Q: The target is an SCP2 domain-containing protein from Archaea.

Target sequence: MDETQKETLFLTMKAVIDGIIAEKRENPKHTKRLDSFEGRFNIGLHVEEDEILWINLVAKDGEYTVSRDALGERDLELIADPEDLMFFCNGQYSVTHMMMKKNRFGNRKLQFKGRAYGKLLALPKILVLDKK

Starting binder: NEEEEEEEELEELLRMPASARKNVQERLEKIEDDDGEESAFEAFLLVFAQLFSEFYVVYKLMKQ

Modelled complex:
């Protein structure tokens, strides 16, 4: 995958996250949570056999920044194959399957690191859109 | 035949974001009713899977 393709994939993920944060800020009930949440997250995507596209999310002082590359210091880290994530999203793979089985490259389908349990609980509340 | 299979795969790919979003929302509703710690990890993973639904379409089209 060339650099232009990787940049396009990164910008897609950044636009989705930025859009979610902007939409949630329109509702004042989220203001305290959005302003107080802090965390540093690495997301690694197996885009080729020997290539991971790294993306990070940093939340600090009410600012949410999505950038390329893995942070050296992070609270939580997730690595997975995009196809395996979609099978999980569609309900075809369980969490146990993702954690216990290997992808086509011999790595676990889901590699998860970090022990920041409070941030694990809080991040979904930041990123899940309100129901209509 | 192989052409029909490829067309069906493309059509399924284009439907995946809406299908994935529906599945994720249904799973997250069940998790909201469950205070278990295991449910917290599933909710975390589902959030990223939801984000990936739009990313995945772009990714697969690039891999063609």
């Amino acid at each position: 995958m060339d650099e232009t393709q990787k940049e396009t994939l990164f910008l897609t993920m950044k636009a989705v996250i930025d859009g979610i944060i902007a939409e949630k800020r329109e509702n004042p009930k989220h203001t305290k949570r959005l302003d107080s949440f802090e965390g540093r997250f690495n997301i690694g995507l197996h885009v080729e056999e020997d290539e991971i596209l790294w993306i990070n999310l940093v939340a600090k002082d009410g600012e949410y920044t999505v950038s390329r590359d893995a942070l050296g210091e992070r609270d939580l880290e997730l690595i997975a194959d995009p196809e395996d994530l979609m099978f999980f999203c569609n309900g075809q793979y369980s969490v146990t399957h993702m954690m216990m089985k290997k992808n086509r490259f011999g790595n676990r389908k889901l590699q998860f690191k970090g022990r920041a349990y409070g941030k694990l609980l809080a991040l979904p509340k930041i990123l899940v859109l309100d129901k209509k | 035949n192989e052409e029909e299979e490829e067309e069906e795969e493309l059509e399924e790919l284009l439907r995946m974001p809406a299908s994935a979003r529906k599945n994720v929302q249904e799973r997250l509703e069940k998790i909201e009713d469950d205070d278990g710690e295991e449910s917290a990890f599933e909710a975390f993973l589902l959030v990223f899977a939801q984000l990936f639904s739009e990313f995945y379409v772009v990714y697969k089209l690039m891999k063609q």

A: All structures here, and all verdicts on whether a mutation helps, harms or preserves binding, are computed rather than measured.

Q: What does F48V+Y56F do in the binder?

A: Predicted stability stays about the same, so the starting sequence remains the working design. Both positions lie in helix 2. The smaller V48 still touches target I43 but trades L123 for L78, while F56 keeps target E83 and M86 and loses P82. Nearby, binder F52 exchanges target M13 and I43 for P82.

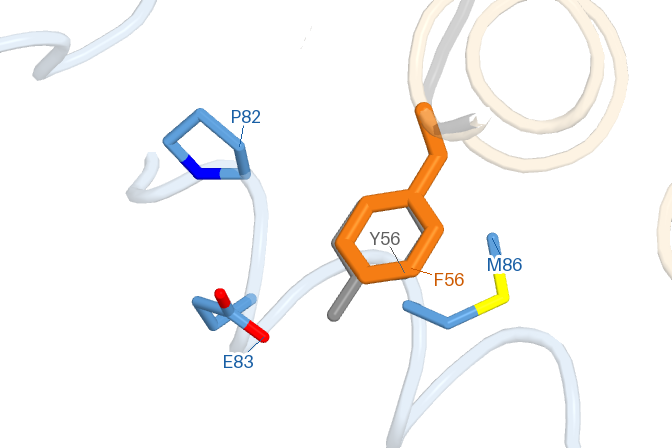
Y56F is shown by target P82, E83 and M86, with the old side chain gray, the new one orange and target residues blue. These views use one predicted model apiece and draw its polar contacts as dashes; a bond that most other predictions lack is treated as absent in the text.

Q: What about F44W?

A: It is predicted to destabilize the complex and is dropped. In helix 2, F44 nestles against target L76, F112, L120 and L123. The mutant cannot be placed reliably, so its contacts are unknown, but tryptophan may be too bulky for this hydrophobic pocket.

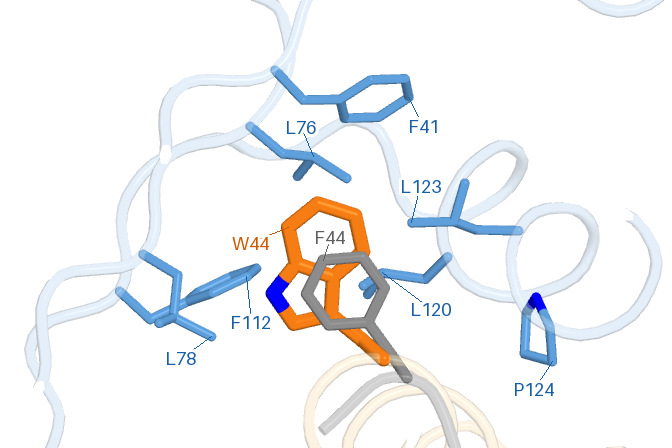
F44W is shown among target L76, F112, L120 and L123.

Q: How does A20I fare, in helix 1?

A: The prediction is essentially unchanged, and alanine stays. A20 only grazes target M86, C89 and N90, whereas isoleucine rests against C89. Binder R27 gains a hydrogen bond to the backbone of target C89, but binder A49 loses target F88, which may offset the gains.

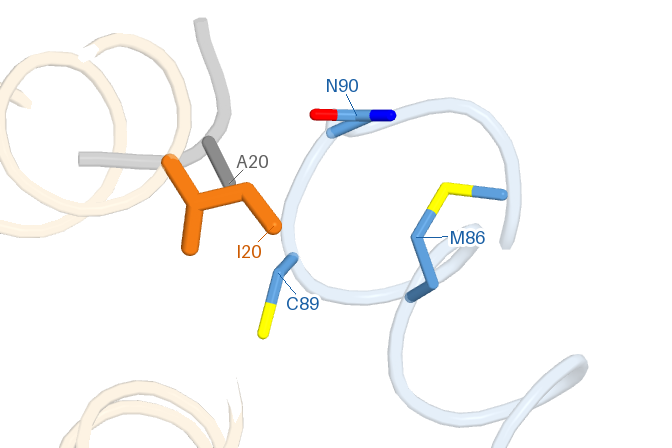
A20I is shown beside target M86, C89 and N90.

Q: And E54D, in helix 2?

A: It is predicted to leave stability much as it is, and is not kept. The shorter acid touches target V16 just as glutamate does. New contacts from binder A49 and F55, to target L85 and L53 respectively, bring no evident benefit.

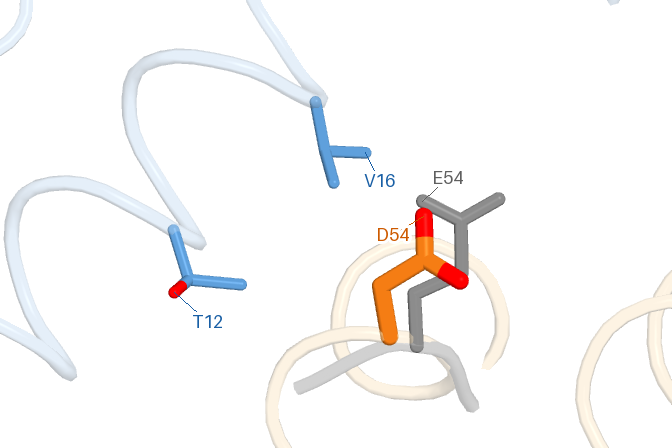
E54D is shown with target T12 and V16.

Q: What if that position turns hydrophobic, with E54V?

A: This mutant is also neutral in the prediction, so E54 remains. Valine keeps the contact with target V16, and binder L51 joins it, while binder K60 loses its salt bridge to target E83. Since both acids and valine fare alike, charge at position 54 seems unimportant.

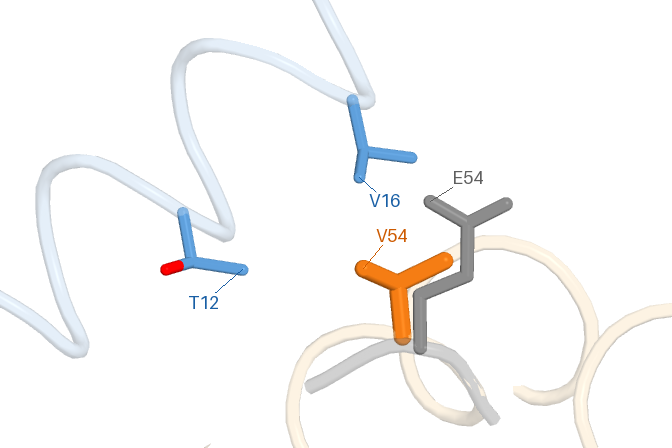
E54V is shown with target T12 and V16.

Q: What happens with S53I?

A: It is predicted to stabilize the complex and enters the working design. Serine at this helix 2 position hardly reaches target M86, but isoleucine packs against it, plausibly because a larger nonpolar group covers methionine better. Among other shifts, binder Y59 gains a hydrogen bond to target R104, and binder A49 trades target C89 for L85.

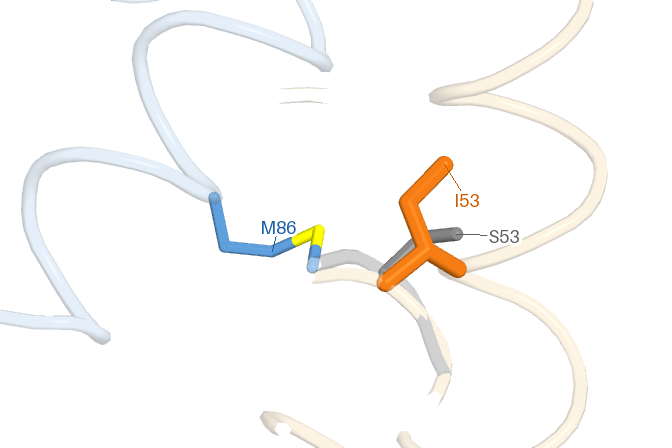
S53I is shown next to target M86.

Q: How about L45I+Q50F+I53Q, all in helix 2?

A: Together they are predicted to destabilize the complex, and none is kept. I45 retains target F88 and L110, F50 leans on target V128 where glutamine only brushed it, and Q53 still meets target M86. However, binder M16 loses target M86, and binder A49 loses target L85 and F88. Making position 53 polar again could be costly, but this mutant cannot separate the three effects.

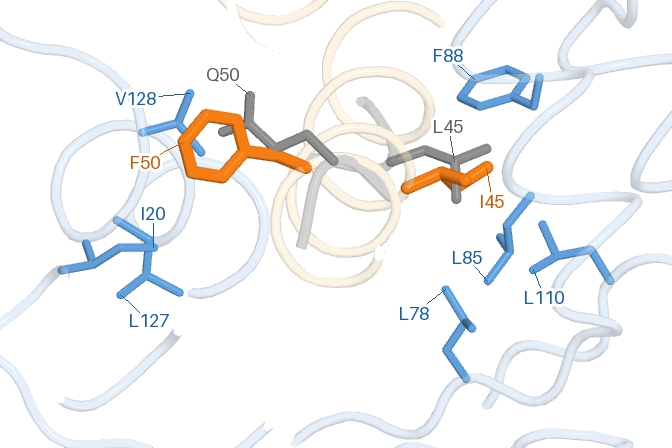
L45I and Q50F are shown with target F88, L110, L127 and V128.

Q: What comes of A20T+E42D+V58S?

A: A large destabilization is predicted, so the working design stands. Beforehand, binder A20, E42 and V58 touch target C89, V95 and L9, respectively. The mutant has no trustworthy modelled placement. Shortening E42 or putting polar serine beside a leucine might weaken packing, though no single mutation can be blamed.

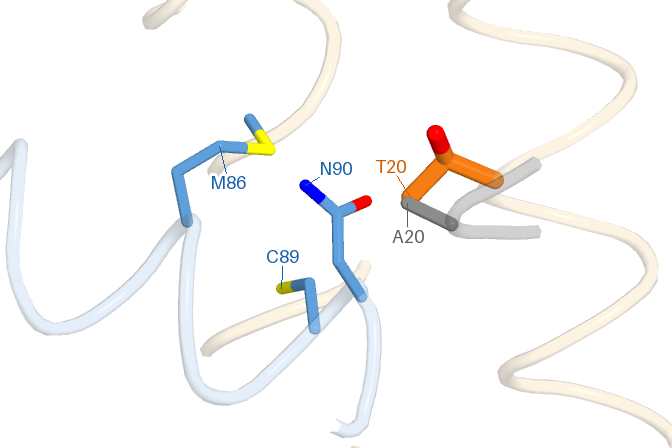
A20T is shown near target M86, C89 and N90.

Q: And V47I+F52E+F55W?

A: This set is predicted to destabilize the complex severely and is discarded. In the working design's helix 2, V47 touches target P124 and L127, F52 sits among target M13, I43, L45 and L85, and F55 meets target L9, M13, L45, L53 and P82. How the mutant would sit is uncertain. Burying a charge at 52 is a likely penalty, although the added bulk at 47 or 55 may contribute.

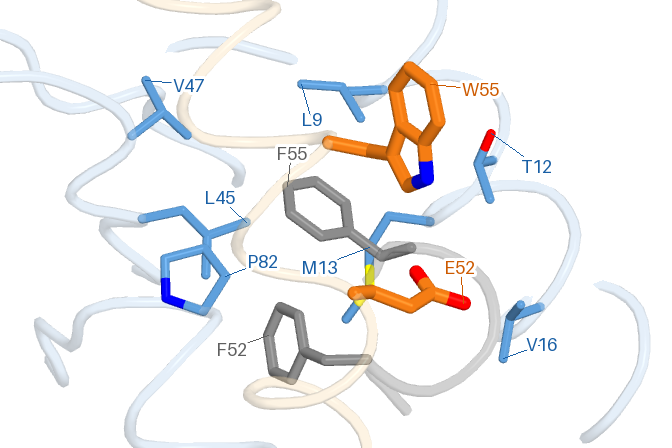
F55W and F52E are overlaid on the earlier design's pose, near target L9, M13, L45 and P82.

Q: What does V47T do by itself?

A: Threonine is predicted to stabilize the complex, and it joins I53 in the working design. It keeps valine's contacts with target P124 and L127 and adds L123 and V128, while binder F48 gains target F41 and L123. Threonine is about the size of valine and no new hydrogen bond appears, so the helix may simply settle more snugly.

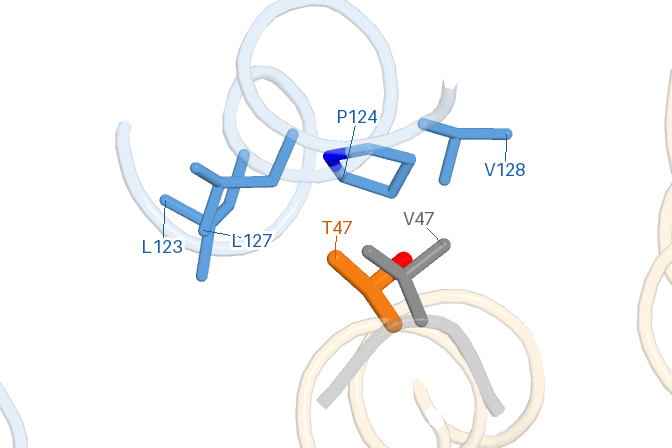
V47T is shown against target L123, P124, L127 and V128.

Q: What is the result of S19N+Y59F?

A: The pair is predicted to stabilize the complex, and both are carried forward. In helix 1, S19 has no consistent target partner, while N19 just reaches target N90. In helix 2, F59 preserves packing with target M1, L9, V47 and P82, but gives up tyrosine's hydrogen bonds to target R104 and the V47 backbone. Elsewhere, binder N23 gains target C89, and binder Y56 hydrogen-bonds to target E83. These indirect gains may matter, but neither mutation can be credited alone.

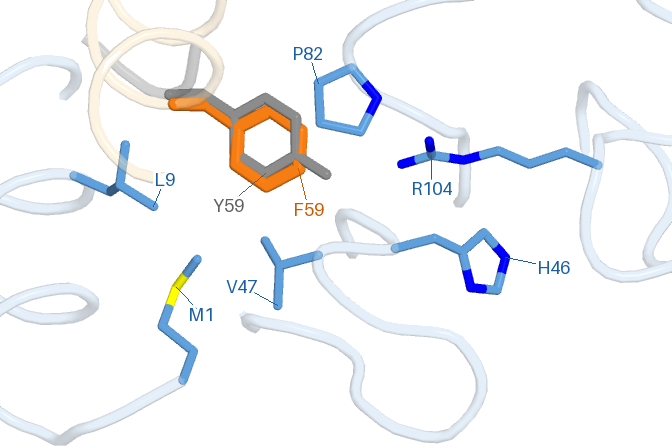
Y59F is shown with target M1, L9, V47, P82 and R104.

Q: How does L45I behave on its own?

A: It is predicted to destabilize the complex greatly, so leucine stays. Either side chain touches target F88 and L110. Binder F41 loses target L110 and binder Y56 loses its hydrogen bond to target E83, yet helix 1 gains hydrogen bonds, so the contacts do not explain so large an effect. Isoleucine's branch close to the backbone may fit poorly here.

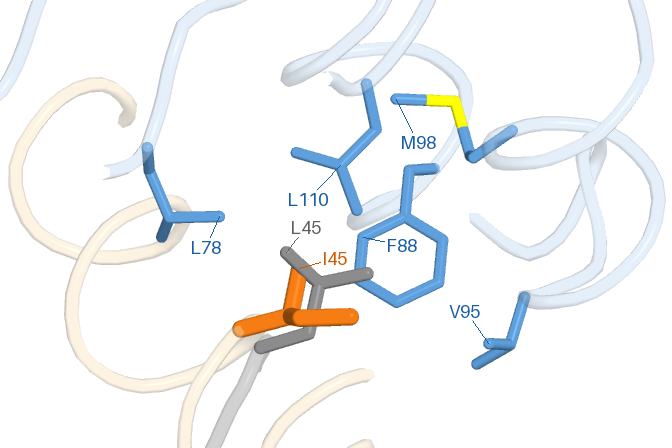
L45I is shown among target L78, F88, V95, M98 and L110.

Q: What about P17K, in helix 1?

A: Little changes in predicted stability, and proline is retained. P17 makes no lasting target contact, and lysine only skims target M86. Binder A20 gains packing with that methionine, while binder Y56 and K60 lose their polar links to target E83.

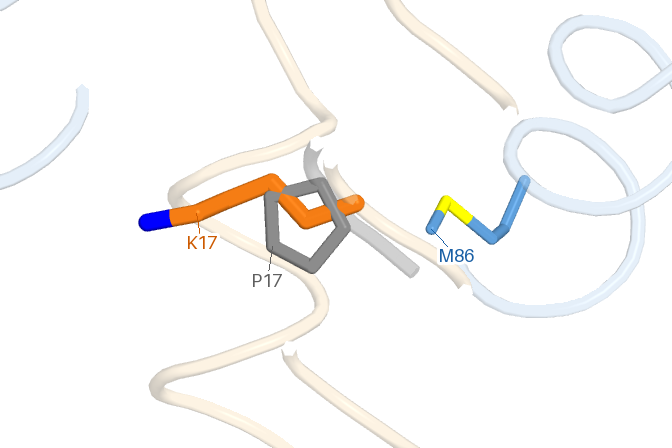
P17K is shown beside target M86.

Q: And F52V+M62V, in helix 2?

A: The complex is predicted to be about as stable as before, and neither is adopted. V52 keeps target L85, loses M13, I43 and L45, and picks up P82. V62 holds target Q5 and L9, loses T8, and adds a backbone hydrogen bond to Q5. Binder F55 now reaches target M13, perhaps making up for some of the missing ring.

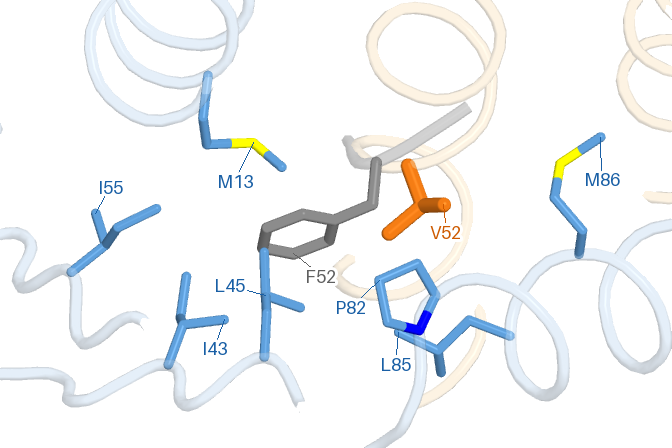
F52V is shown with target M13, I43, L45, P82 and L85.

Q: What does D34E+F48I+F59Y give?

A: This mutant is predicted to stabilize the complex and becomes the working design. Position 34, in the loop, has no settled target contact with either acid. I48 keeps target I43, L78 and L123 but loses target F41. Y59 loses target P82 and restores the hydrogen bonds to target R104 and the V47 backbone. The salt bridge to target K131 also passes from binder E29 to E32. The restored bonds may help, but each direction of the swap at 59 occurs in an improved mutant, so neither ring is shown to be superior.

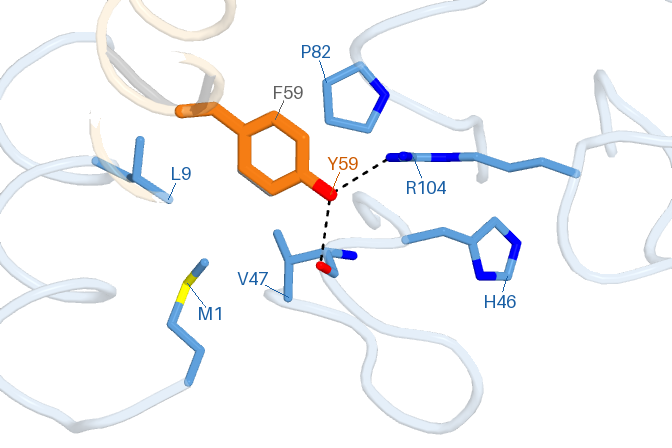
F59Y is shown with target M1, L9, V47, P82 and R104.

Q: How does E6K+P17K+Q25G turn out?

A: These helix 1 mutations have no clear predicted effect and are left out. Position 6 stays clear of the target, K17 lightly brushes target M86, and G25 loses glutamine's faint contact with target K132. Binder E29 regains its salt bridge to target K131, while binder T47 and I48 lose target L123 and L78, respectively. The mutated sites seem too peripheral to matter much.

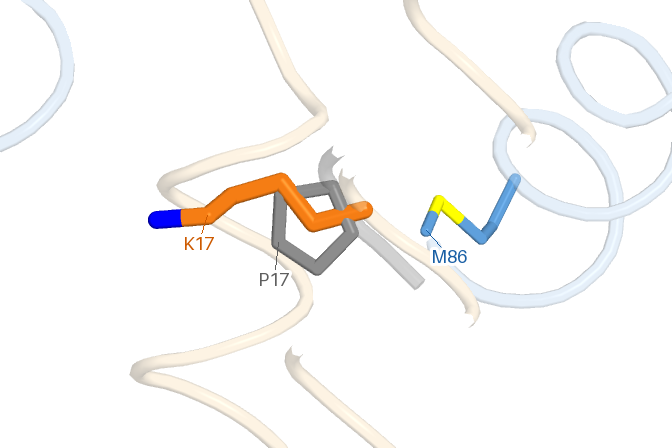
P17K is shown near target M86.

Q: Which design is best overall?

A: It is the one carrying S19N+D34E+V47T+F48I+S53I, with position 59 back at tyrosine. Its complex is predicted to be far more stable than the starting one, and its interface is modelled with confidence.

Final binder: NEEEEEEEELEELLRMPANARKNVQERLEKIEDEDGEESAFEAFLLTIAQLFIEFYVVYKLMKQ

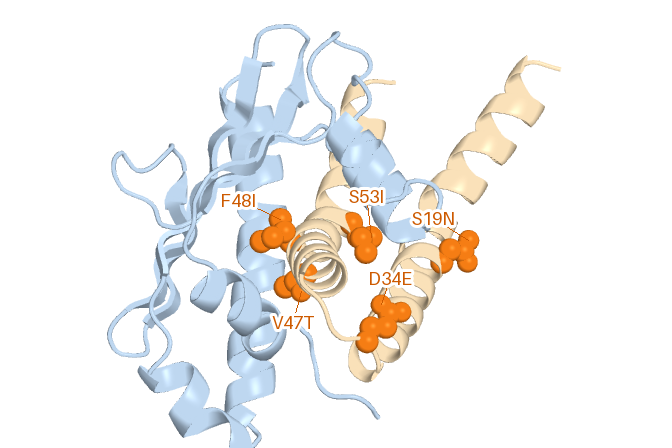
The whole final complex is shown with the target pale blue, the binder pale orange and side chains that differ from the start as orange spheres.

Q: What does this target want from a binder?

A: The predictions favor a long hydrophobic face on helix 2. Binder F41, F44 and L45 cover the target patch around F88, L110, F112 and L120, with phenylalanine preferred to tryptophan at 44 and leucine to isoleucine at 45. Binder I48, F52 and F55 continue across target I43, L45 and L85. Nonpolar side chains seem to suit 48 and 52, but need not be aromatic, since valine is tolerated at each in paired mutations.

The clearest individual predicted gains are threonine at 47, against target L123, P124, L127 and V128, and isoleucine at 53, against target M86. An aromatic ring at 59 sits by target M1, L9 and V47. Around this core, helix 1 covers target M86, C89 and N90, and binder E32, K60 and K63 pair with the opposite charges of target K131, E83 and E48.

The substitutions at binder 17 and 54 offer little. Besides F44W and L45I, the predictions disfavor the combinations that put a charged or polar side chain at binder 52, 53 or 58, though those effects are not isolated.